The target is a bacterial glutaredoxin, a small thiol-disulfide redox protein. The site spans the loop bearing its cysteine motif, neighboring loops and adjacent helices.

Target sequence: MQKVVIYTKPDCPYCADAKELFTKKGVQFEEIQVDKNPEKLQEMVKLSNRRSVPQIFINNKSIGGFEELSKLATSGELDTLLKTE

The binder is an antibody Fv, numbered sequentially along each chain rather than by an antibody convention.

Starting design: VH: EVQLLESGGGLVQPGGSLRLSCAASGFTYYHYTMSWVRQAPGKGLEWVSSIAIITGRTYYADSVKGRFTISRDNSKNTLYLQMNSLRAEDTAVYYCARSGVFDSDSPYYEFVWGQGTTVTVSS VL: QAVLTQPASLSASPGASASLTCTLRSGFIVYFRDIYWYQQKPGSPPQYLLRYAYDSPKQQGSGVPSRFSGSKDASANAGILLISGLQSEDEADYYCMIYEGQDKVFGGGTKLTVL

Co-folded model of the target and the binder:
């Protein structure tokens, strides 16, 4: 099972959609909220080279935001990534 | 080209029901949250309901909870709004809207709106 | 008490600037909110103008002139839509919007008149 980390903020519909997508797949994830923690926001920017949420990581590799995650889910590639050891 | 086309509006009596449709074309439907937003005559915009297409999760304004149901048919790229127990204050133009993608690298982060369909609730 | 308050109307001269405010209710902090702006001309659906996010530059809608810009006034707890170099075509209704959780919350709208 691969480690999943999602950077989020409150009042973010695509953040909620990303979490729901993993929840429906029975996949546990770590949520890192960036809205009141400048250190976590800078960490996200450093690791993803992006300033927007959500940002998703699987096994410490940047997947991108919700659009990239959604494409992987609809192609079936997300299931393959989640099963890779 | 991205297009949203609403239909199903009309005149209905209080307590009646009506089903609105929104046909979507020109984009990959799964990636978006779709919404209904209404505007009463001479009034401002009021959000009604949203659905995250890929997960099917739904959201409703308090003013319509228990009376309206949003749904979709992914095989037809069509969004629906089932409106029951209609009231005079539900009279409005109903717009179908696609939420933007908030990834800063995406050129398609803007909201897209249909032309609207009119619902009139009157005796 | 409304979550977002906009003045009902605003007038300005051609070539001048207009500053349209969107004030958040006490208990909301404008710094943490993405503020969305829409333009609506009579008989037409709304059109997305821009989003002003706390963590990035504003993101302009396709075809929206650069004379439209967003900002925030933390002391007034408000989002600001600035329209510089006003043209007659800018006469329209302007709405702000935020998310509260997954819910979209619109302001009441400002009717901008260009005299």
């Amino acid at each position: 099972m691969q480690k999943v980390v999602i950077y989020t903020k409150p009042d973010c519909p695509y953040c909620a959609d990303a979490k729901e997508l993993f929840t429906k797949k029975g996949v546990q994830f770590e949520e890192i909220q960036v809205d009141k923690n400048p250190e976590k926001l800078q960490e996200m920017v450093k690791l993803s080279n992006r300033r927007s949420v959500p940002q998703i990581f699987i096994n410490n590799k940047s997947i991108g935001g919700f659009e990239e995650l959604s494409k992987l889910a609809t192609s079936g590639e997300l299931d393959t990534l989640l099963k890779t050891e | 080209e991205v297009q949203l086309l609403e239909s199903g509006g009309g005149l209905v009596q209080p307590g009646g029901s009506l089903r609105l449709s929104c046909a979507a074309s020109g984009f990959t439907y799964y990636h978006y949250t779709m919404s209904w937003v209404r505007q009463a005559p001479g009034k401002g915009l009021e959000w009604v309901s949203s659905i995250a297409i890929i997960t099917g999760r739904t959201y409703y304004a308090d003013s319509v909870k228990g009376r309206f149901t949003i749904s979709r048919d992914n095989s037809k790229n069509t969004l629906y709004l089932q409106m029951n127990s209609l009231r005079a204050e539900d009279t409005a133009v109903y717009y179908c809207a696609r939420s933007g993608v908030f990834d800063s690298d995406s050129p398609y982060y803007e909201f897209v709106w249909g032309q609207g369909t009119t619902v009139t609730v009157s005796s | 008490q409304a979550v977002l308050t906009q003045p009902a109307s605003l007038s300005a001269s051609p070539g001048a600037s207009a500053s349209l405010t969107c004030t958040l209710r006490s208990g909301f902090i404008v710094y943490f909110r993405d503020i969305y702006w829409y333009q609506q001309k009579p008989g037409s659906p709304p059109q997305y103008l821009l989003r002003y996010a706390y963590d990035s530059p504003k993101q302009q809608g396709s075809g929206v002139p650069s004379r439209f810009s967003g900002s925030k006034d933390a002391s007034a707890n408000a989002g600001i839509l600035l329209i510089s170099g006003l043209q007659s075509e800018d006469e329209a209704d302007y709405y702000c919007m935020i998310y509260e959780g997954q819910d979209k919350v619109f302001g009441g709208g400002t009717k901008l008149t260009v005299l």

All structures and binding changes described here are computational predictions, not experimental observations.

## Trial 1

Light-chain p.Tyr99Phe, in CDR-L3, is predicted to be deleterious and is dropped. The tyrosine rests against target Asp11 and Pro13. The phenylalanine cannot be placed reliably, so the contacts do not explain the cost of removing the hydroxyl.

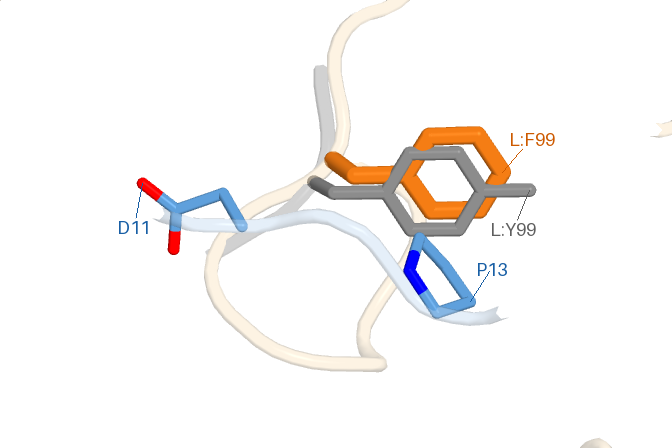
Light-chain p.Tyr99Phe near target Asp11 and Pro13, with the old side chain gray, the new one orange and target residues blue. In every panel, a dashed line is a polar contact in that particular model; the text counts only contacts that most of the models share.

## Trial 2

Heavy-chain p.Thr33Arg, in CDR-H1, scores far above the starting design and becomes the running best. Threonine hydrogen-bonds to target Asp17. Arginine forms a salt bridge with it, packs against target Pro13 and Tyr14, and makes backbone hydrogen bonds with both. Its reach and positive charge probably explain the gain. Nearby, heavy-chain Val101 replaces Phe102 against target Tyr14.

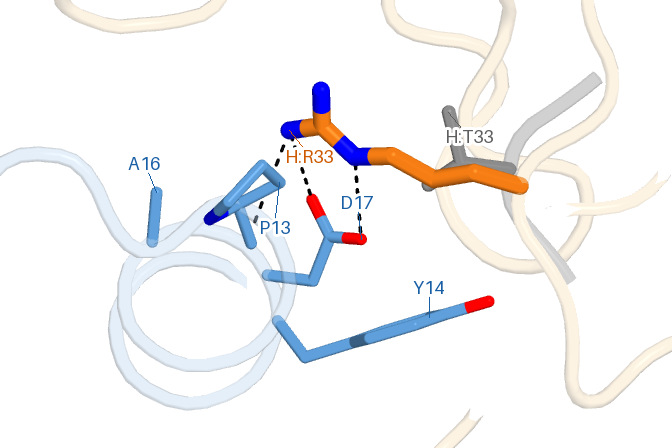
Heavy-chain p.Thr33Arg with target Pro13, Tyr14, Ala16 and Asp17.

## Trial 3

Heavy-chain p.Arg33Asn is expected to hurt greatly, so arginine stays. Asparagine still contacts target Tyr14 and hydrogen-bonds to Asp17, but loses the salt bridge and the Pro13 contacts. A short, neutral side chain appears to be a poor substitute.

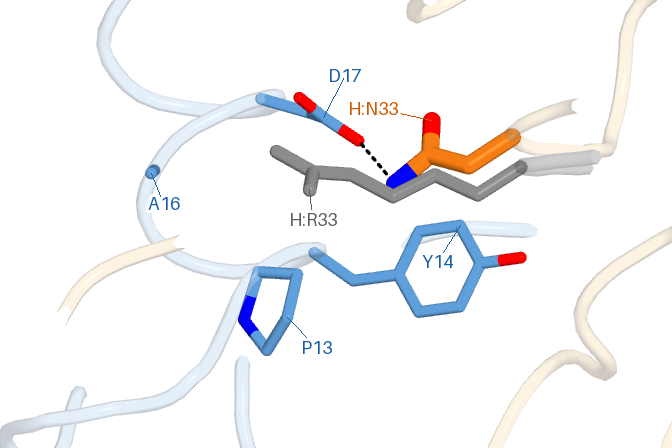
Heavy-chain p.Arg33Asn with target Pro13, Tyr14, Ala16 and Asp17.

## Trial 4

Together, heavy-chain p.Ala52Ser and p.Phe102Pro are predicted to be beneficial, and both join the running best. In CDR-H2, alanine only grazes target Asp17, whereas serine hydrogen-bonds to it. In CDR-H3, proline keeps the backbone hydrogen bond to target Ser52 and adds packing against target Tyr14. This trial alone cannot divide the credit.

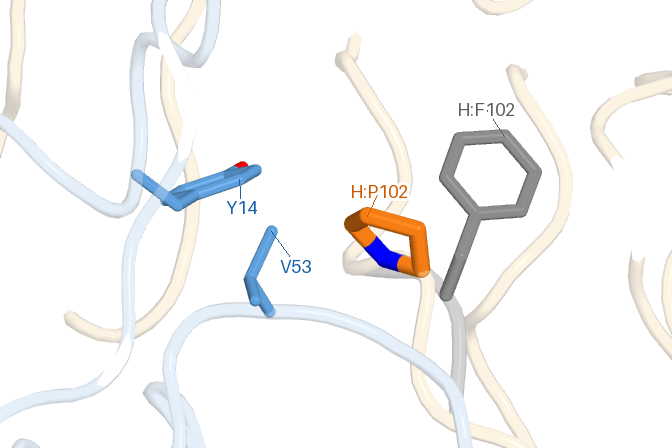
Heavy-chain p.Phe102Pro with target Tyr14 and Val53.

## Trial 5

Heavy-chain p.Ser99Gln, in CDR-H3, is predicted to be neutral and is not kept. Glutamine preserves the backbone hydrogen bond to target Tyr14 and adds packing, perhaps redundantly, since other binder residues already lie against that tyrosine.

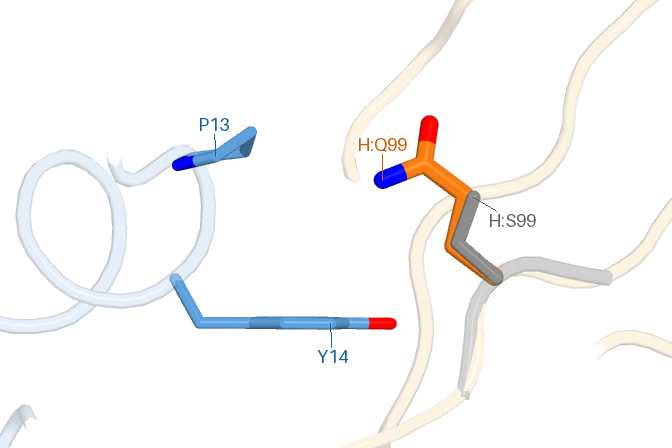
Heavy-chain p.Ser99Gln with target Pro13 and Tyr14.

## Trial 6

Heavy-chain p.Asp103Gly, in CDR-H3, scores about level with the running best, which stands. The salt bridges from heavy-chain Asp103 and Asp105 to target Arg50 disappear, but so does a likely repulsion from target Glu68, and heavy-chain Val101 gains contact with target Phe66. These effects may cancel.

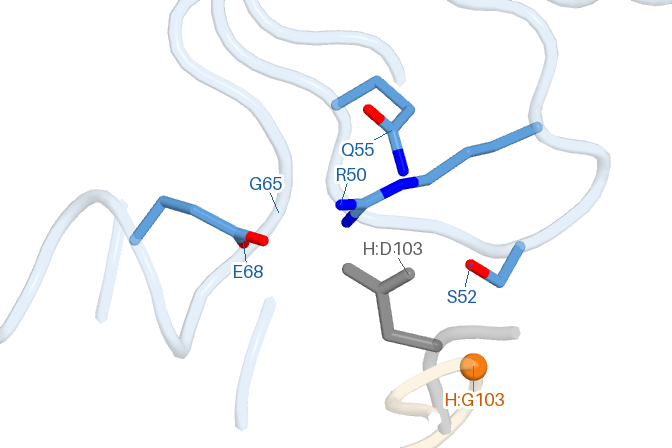
Heavy-chain p.Asp103Gly with target Arg50, Ser52 and Glu68.

## Trial 7

Heavy-chain p.Arg33Asn with light-chain p.Arg33Tyr is expected to hurt, and neither is kept. Asparagine again gives up the target Pro13 contacts and the Asp17 salt bridge. The CDR-L1 tyrosine still lies against target Asp11 but cannot pair with its charge. Trial 3 suggests that the heavy-chain substitution could account for the decline.

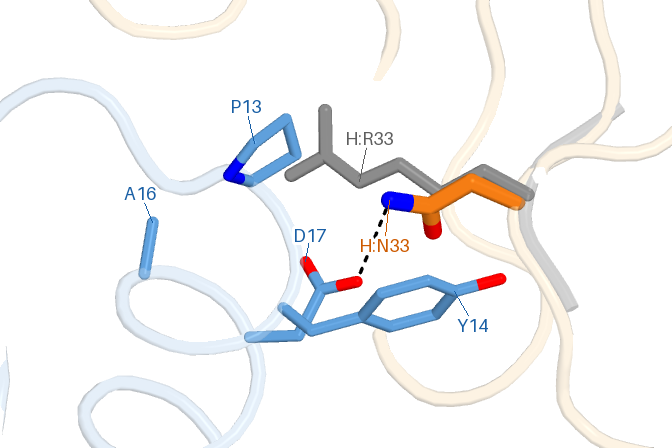
Heavy-chain p.Arg33Asn beside target Pro13, Tyr14 and Asp17.

## Trial 8

Heavy-chain p.Val101Tyr, in CDR-H3, is expected to make little difference and is set aside. Valine contacts target Tyr14, while the larger ring also reaches target Phe66 and Glu67. There seems to be room here, but filling it brings no predicted advantage.

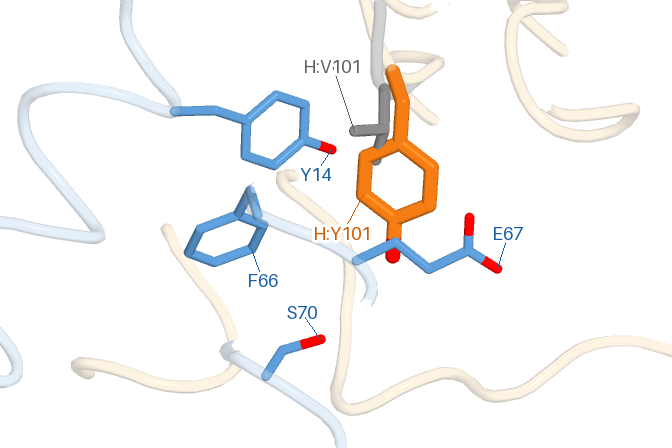
Heavy-chain p.Val101Tyr with target Tyr14, Phe66 and Glu67.

## Trial 9

The pair of heavy-chain p.Arg33Tyr and p.Asp103Leu scores far below the running best. Tyrosine packs against target Pro13, Tyr14 and Asp17, but offers Asp17 only a hydrogen bond and lacks arginine's backbone bonds. Leucine trades the target Arg50 salt bridge for contact with target Glu67. Since glycine is tolerated at heavy-chain position 103, losing arginine is the likelier cause, though leucine is not tested alone.

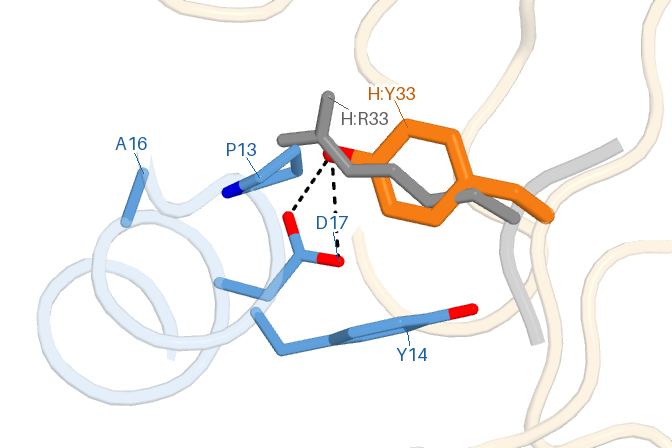
Heavy-chain p.Arg33Tyr with target Pro13, Tyr14 and Asp17.

## Trial 10

Combining heavy-chain p.Thr55Tyr with light-chain p.Arg51His is predicted to be deleterious, and both are discarded. The CDR-H2 tyrosine lies along target Glu20, Leu21 and Lys24, without threonine's Asp17 contact or backbone hydrogen bond to Lys24. Heavy-chain Ser52 and Ile54 also lose contacts, suggesting that the loop shifts. The framework histidine removes a positive charge near target Lys9 but makes no lasting contact. Neither substitution can be blamed individually.

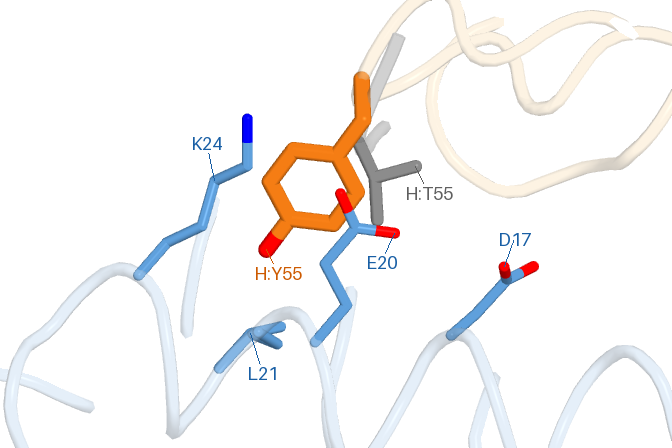
Heavy-chain p.Thr55Tyr with target Asp17, Glu20, Leu21 and Lys24.

## Trial 11

The heavy-chain reversion p.Pro102Phe scores below the running best, so proline stays. Phenylalanine loses the packing against target Tyr14 and the backbone hydrogen bond to target Ser52. This isolates a contribution from proline, whose compact, rigid ring may hold CDR-H3 in a suitable shape.

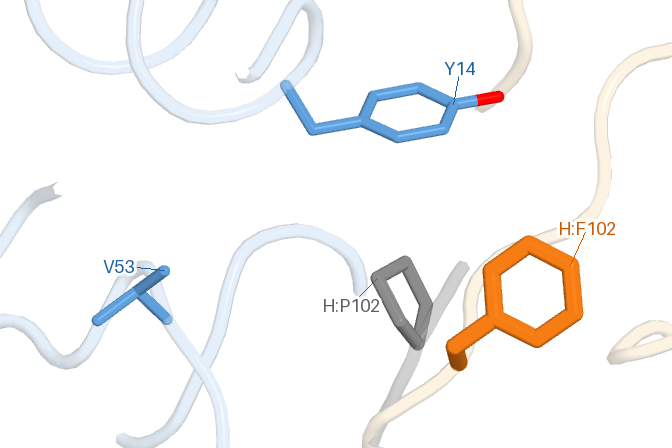
Heavy-chain p.Pro102Phe with target Tyr14 and Val53.

## Trial 12

Heavy-chain p.Thr55Phe with p.Val101Tyr is predicted to be neutral and is not adopted. Phenylalanine leaves target Asp17 to lie along Glu20, Thr23 and Lys24, and tyrosine again reaches target Phe66 and Glu67. Losses elsewhere may offset the added packing, including the bonds from heavy-chain Ser52 to target Asp17 and from heavy-chain Asp105 to target Arg50.

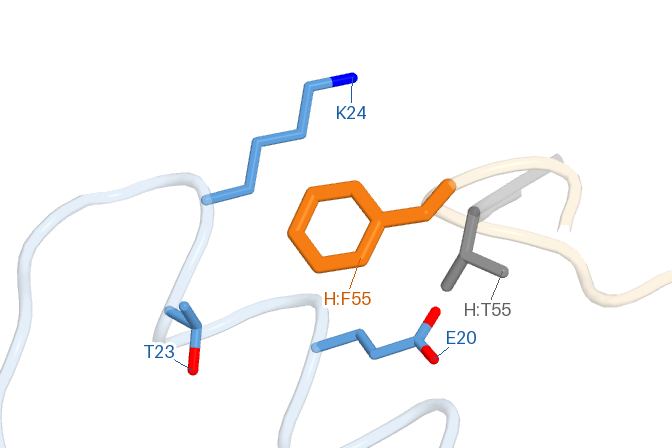
Heavy-chain p.Thr55Phe with target Glu20, Thr23 and Lys24, the old binder superimposed on the new pose.

## Trial 13

Heavy-chain p.Asp105Gln plus light-chain p.Tyr54His is expected neither to help nor to hurt, leaving the running best unchanged. The CDR-H3 salt bridge to target Arg50 and the CDR-L2 contact with target Leu41 both vanish. Either they matter little, or a new salt bridge from light-chain Asp55 to target Lys9 compensates.

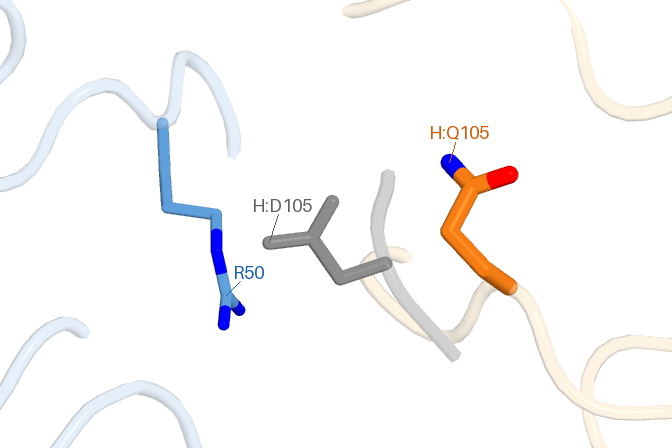
Heavy-chain p.Asp105Gln with target Arg50.

## Trial 14

With heavy-chain p.Tyr32His and light-chain p.Phe32Glu, the design scores below the running best. The CDR-H1 position only brushes the target before and after. In CDR-L1, glutamate exchanges packing against target Asp35 for a salt bridge with target Lys36, while heavy-chain Asp105 loses its bridge to target Arg50. An acid near target Asp35 may be unfavorable, but the two substitutions are not separated.

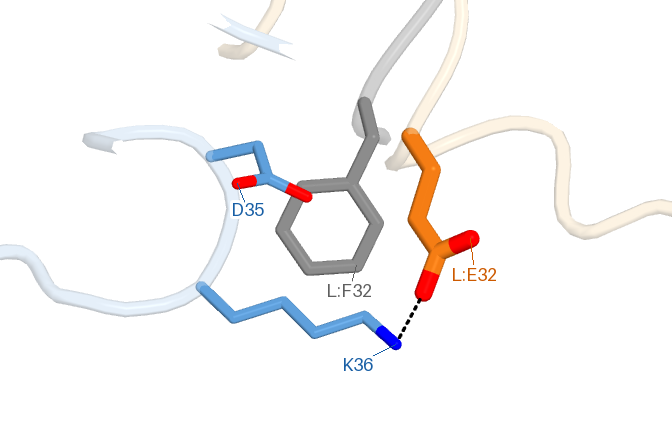
Light-chain p.Phe32Glu with target Asp35 and Lys36.

## Trial 15

Heavy-chain p.Tyr108Asp with light-chain p.Arg33Lys is predicted to be neutral and is not carried forward. Lysine keeps the salt bridge to target Asp11, though not arginine's packing. The CDR-H3 aspartate replaces a marginal contact with a like charge near target Glu67, possibly balanced by new packing from heavy-chain Val101 and light-chain Ser56.

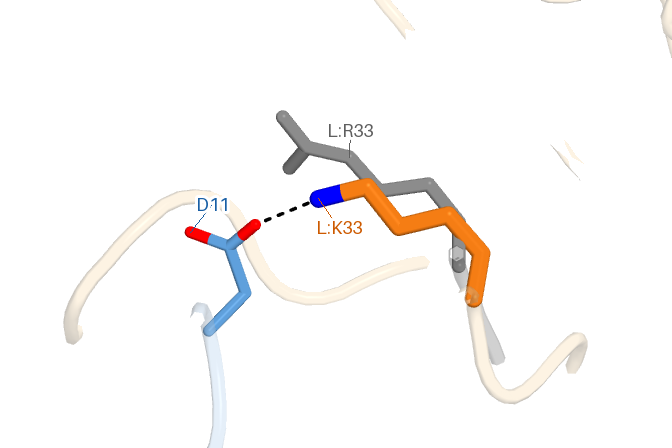
Light-chain p.Arg33Lys with target Asp11.

## Trial 16

Heavy-chain p.Arg33Thr with light-chain p.Tyr99Phe is expected to hurt severely and is rejected. Threonine retains only a backbone hydrogen bond to target Tyr14, whereas phenylalanine here preserves the packing against target Asp11 and Pro13. The missing arginine probably dominates, although trial 1 suggests that phenylalanine also carries a cost.

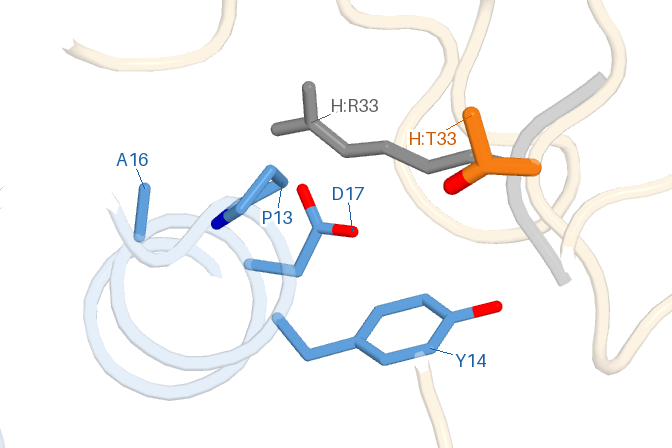
Heavy-chain p.Arg33Thr with target Pro13, Tyr14 and Asp17.

## The resulting design

The overall best comes from trial 4. It carries heavy-chain p.Thr33Arg, p.Ala52Ser and p.Phe102Pro, scores far above the start and has a confidently predicted interface.

Final design: VH: EVQLLESGGGLVQPGGSLRLSCAASGFTYYHYRMSWVRQAPGKGLEWVSSISIITGRTYYADSVKGRFTISRDNSKNTLYLQMNSLRAEDTAVYYCARSGVPDSDSPYYEFVWGQGTTVTVSS VL: QAVLTQPASLSASPGASASLTCTLRSGFIVYFRDIYWYQQKPGSPPQYLLRYAYDSPKQQGSGVPSRFSGSKDASANAGILLISGLQSEDEADYYCMIYEGQDKVFGGGTKLTVL

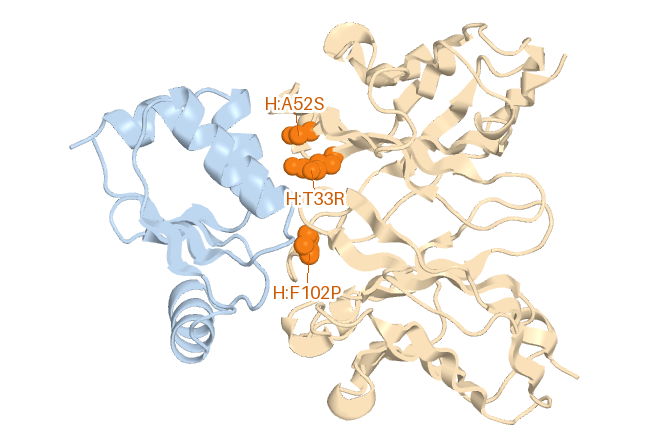
The final complex, with the target pale blue, the binder pale orange and the changed side chains as orange spheres.

The predictions favor a binder centered on target Pro13, Tyr14 and Asp17. The clearest preference is for arginine at heavy-chain position 33, long enough to engage all three and charged to pair with the aspartate. Every variant replacing it with asparagine, tyrosine or threonine scores lower. Proline is favored over phenylalanine at heavy-chain position 102, beside target Tyr14. Heavy-chain Ser52 adds a hydrogen bond to target Asp17, though its separate value is unknown.

On the light chain, the predictions favor tyrosine over phenylalanine at position 99, and position 33 appears to accept either arginine or lysine opposite target Asp11. The paired substitutions of trials 10 and 14 are best avoided. Extra bulk at heavy-chain positions 99 and 101 brings no predicted gain, and the salt bridges to target Arg50 can be traded for other contacts at little predicted cost.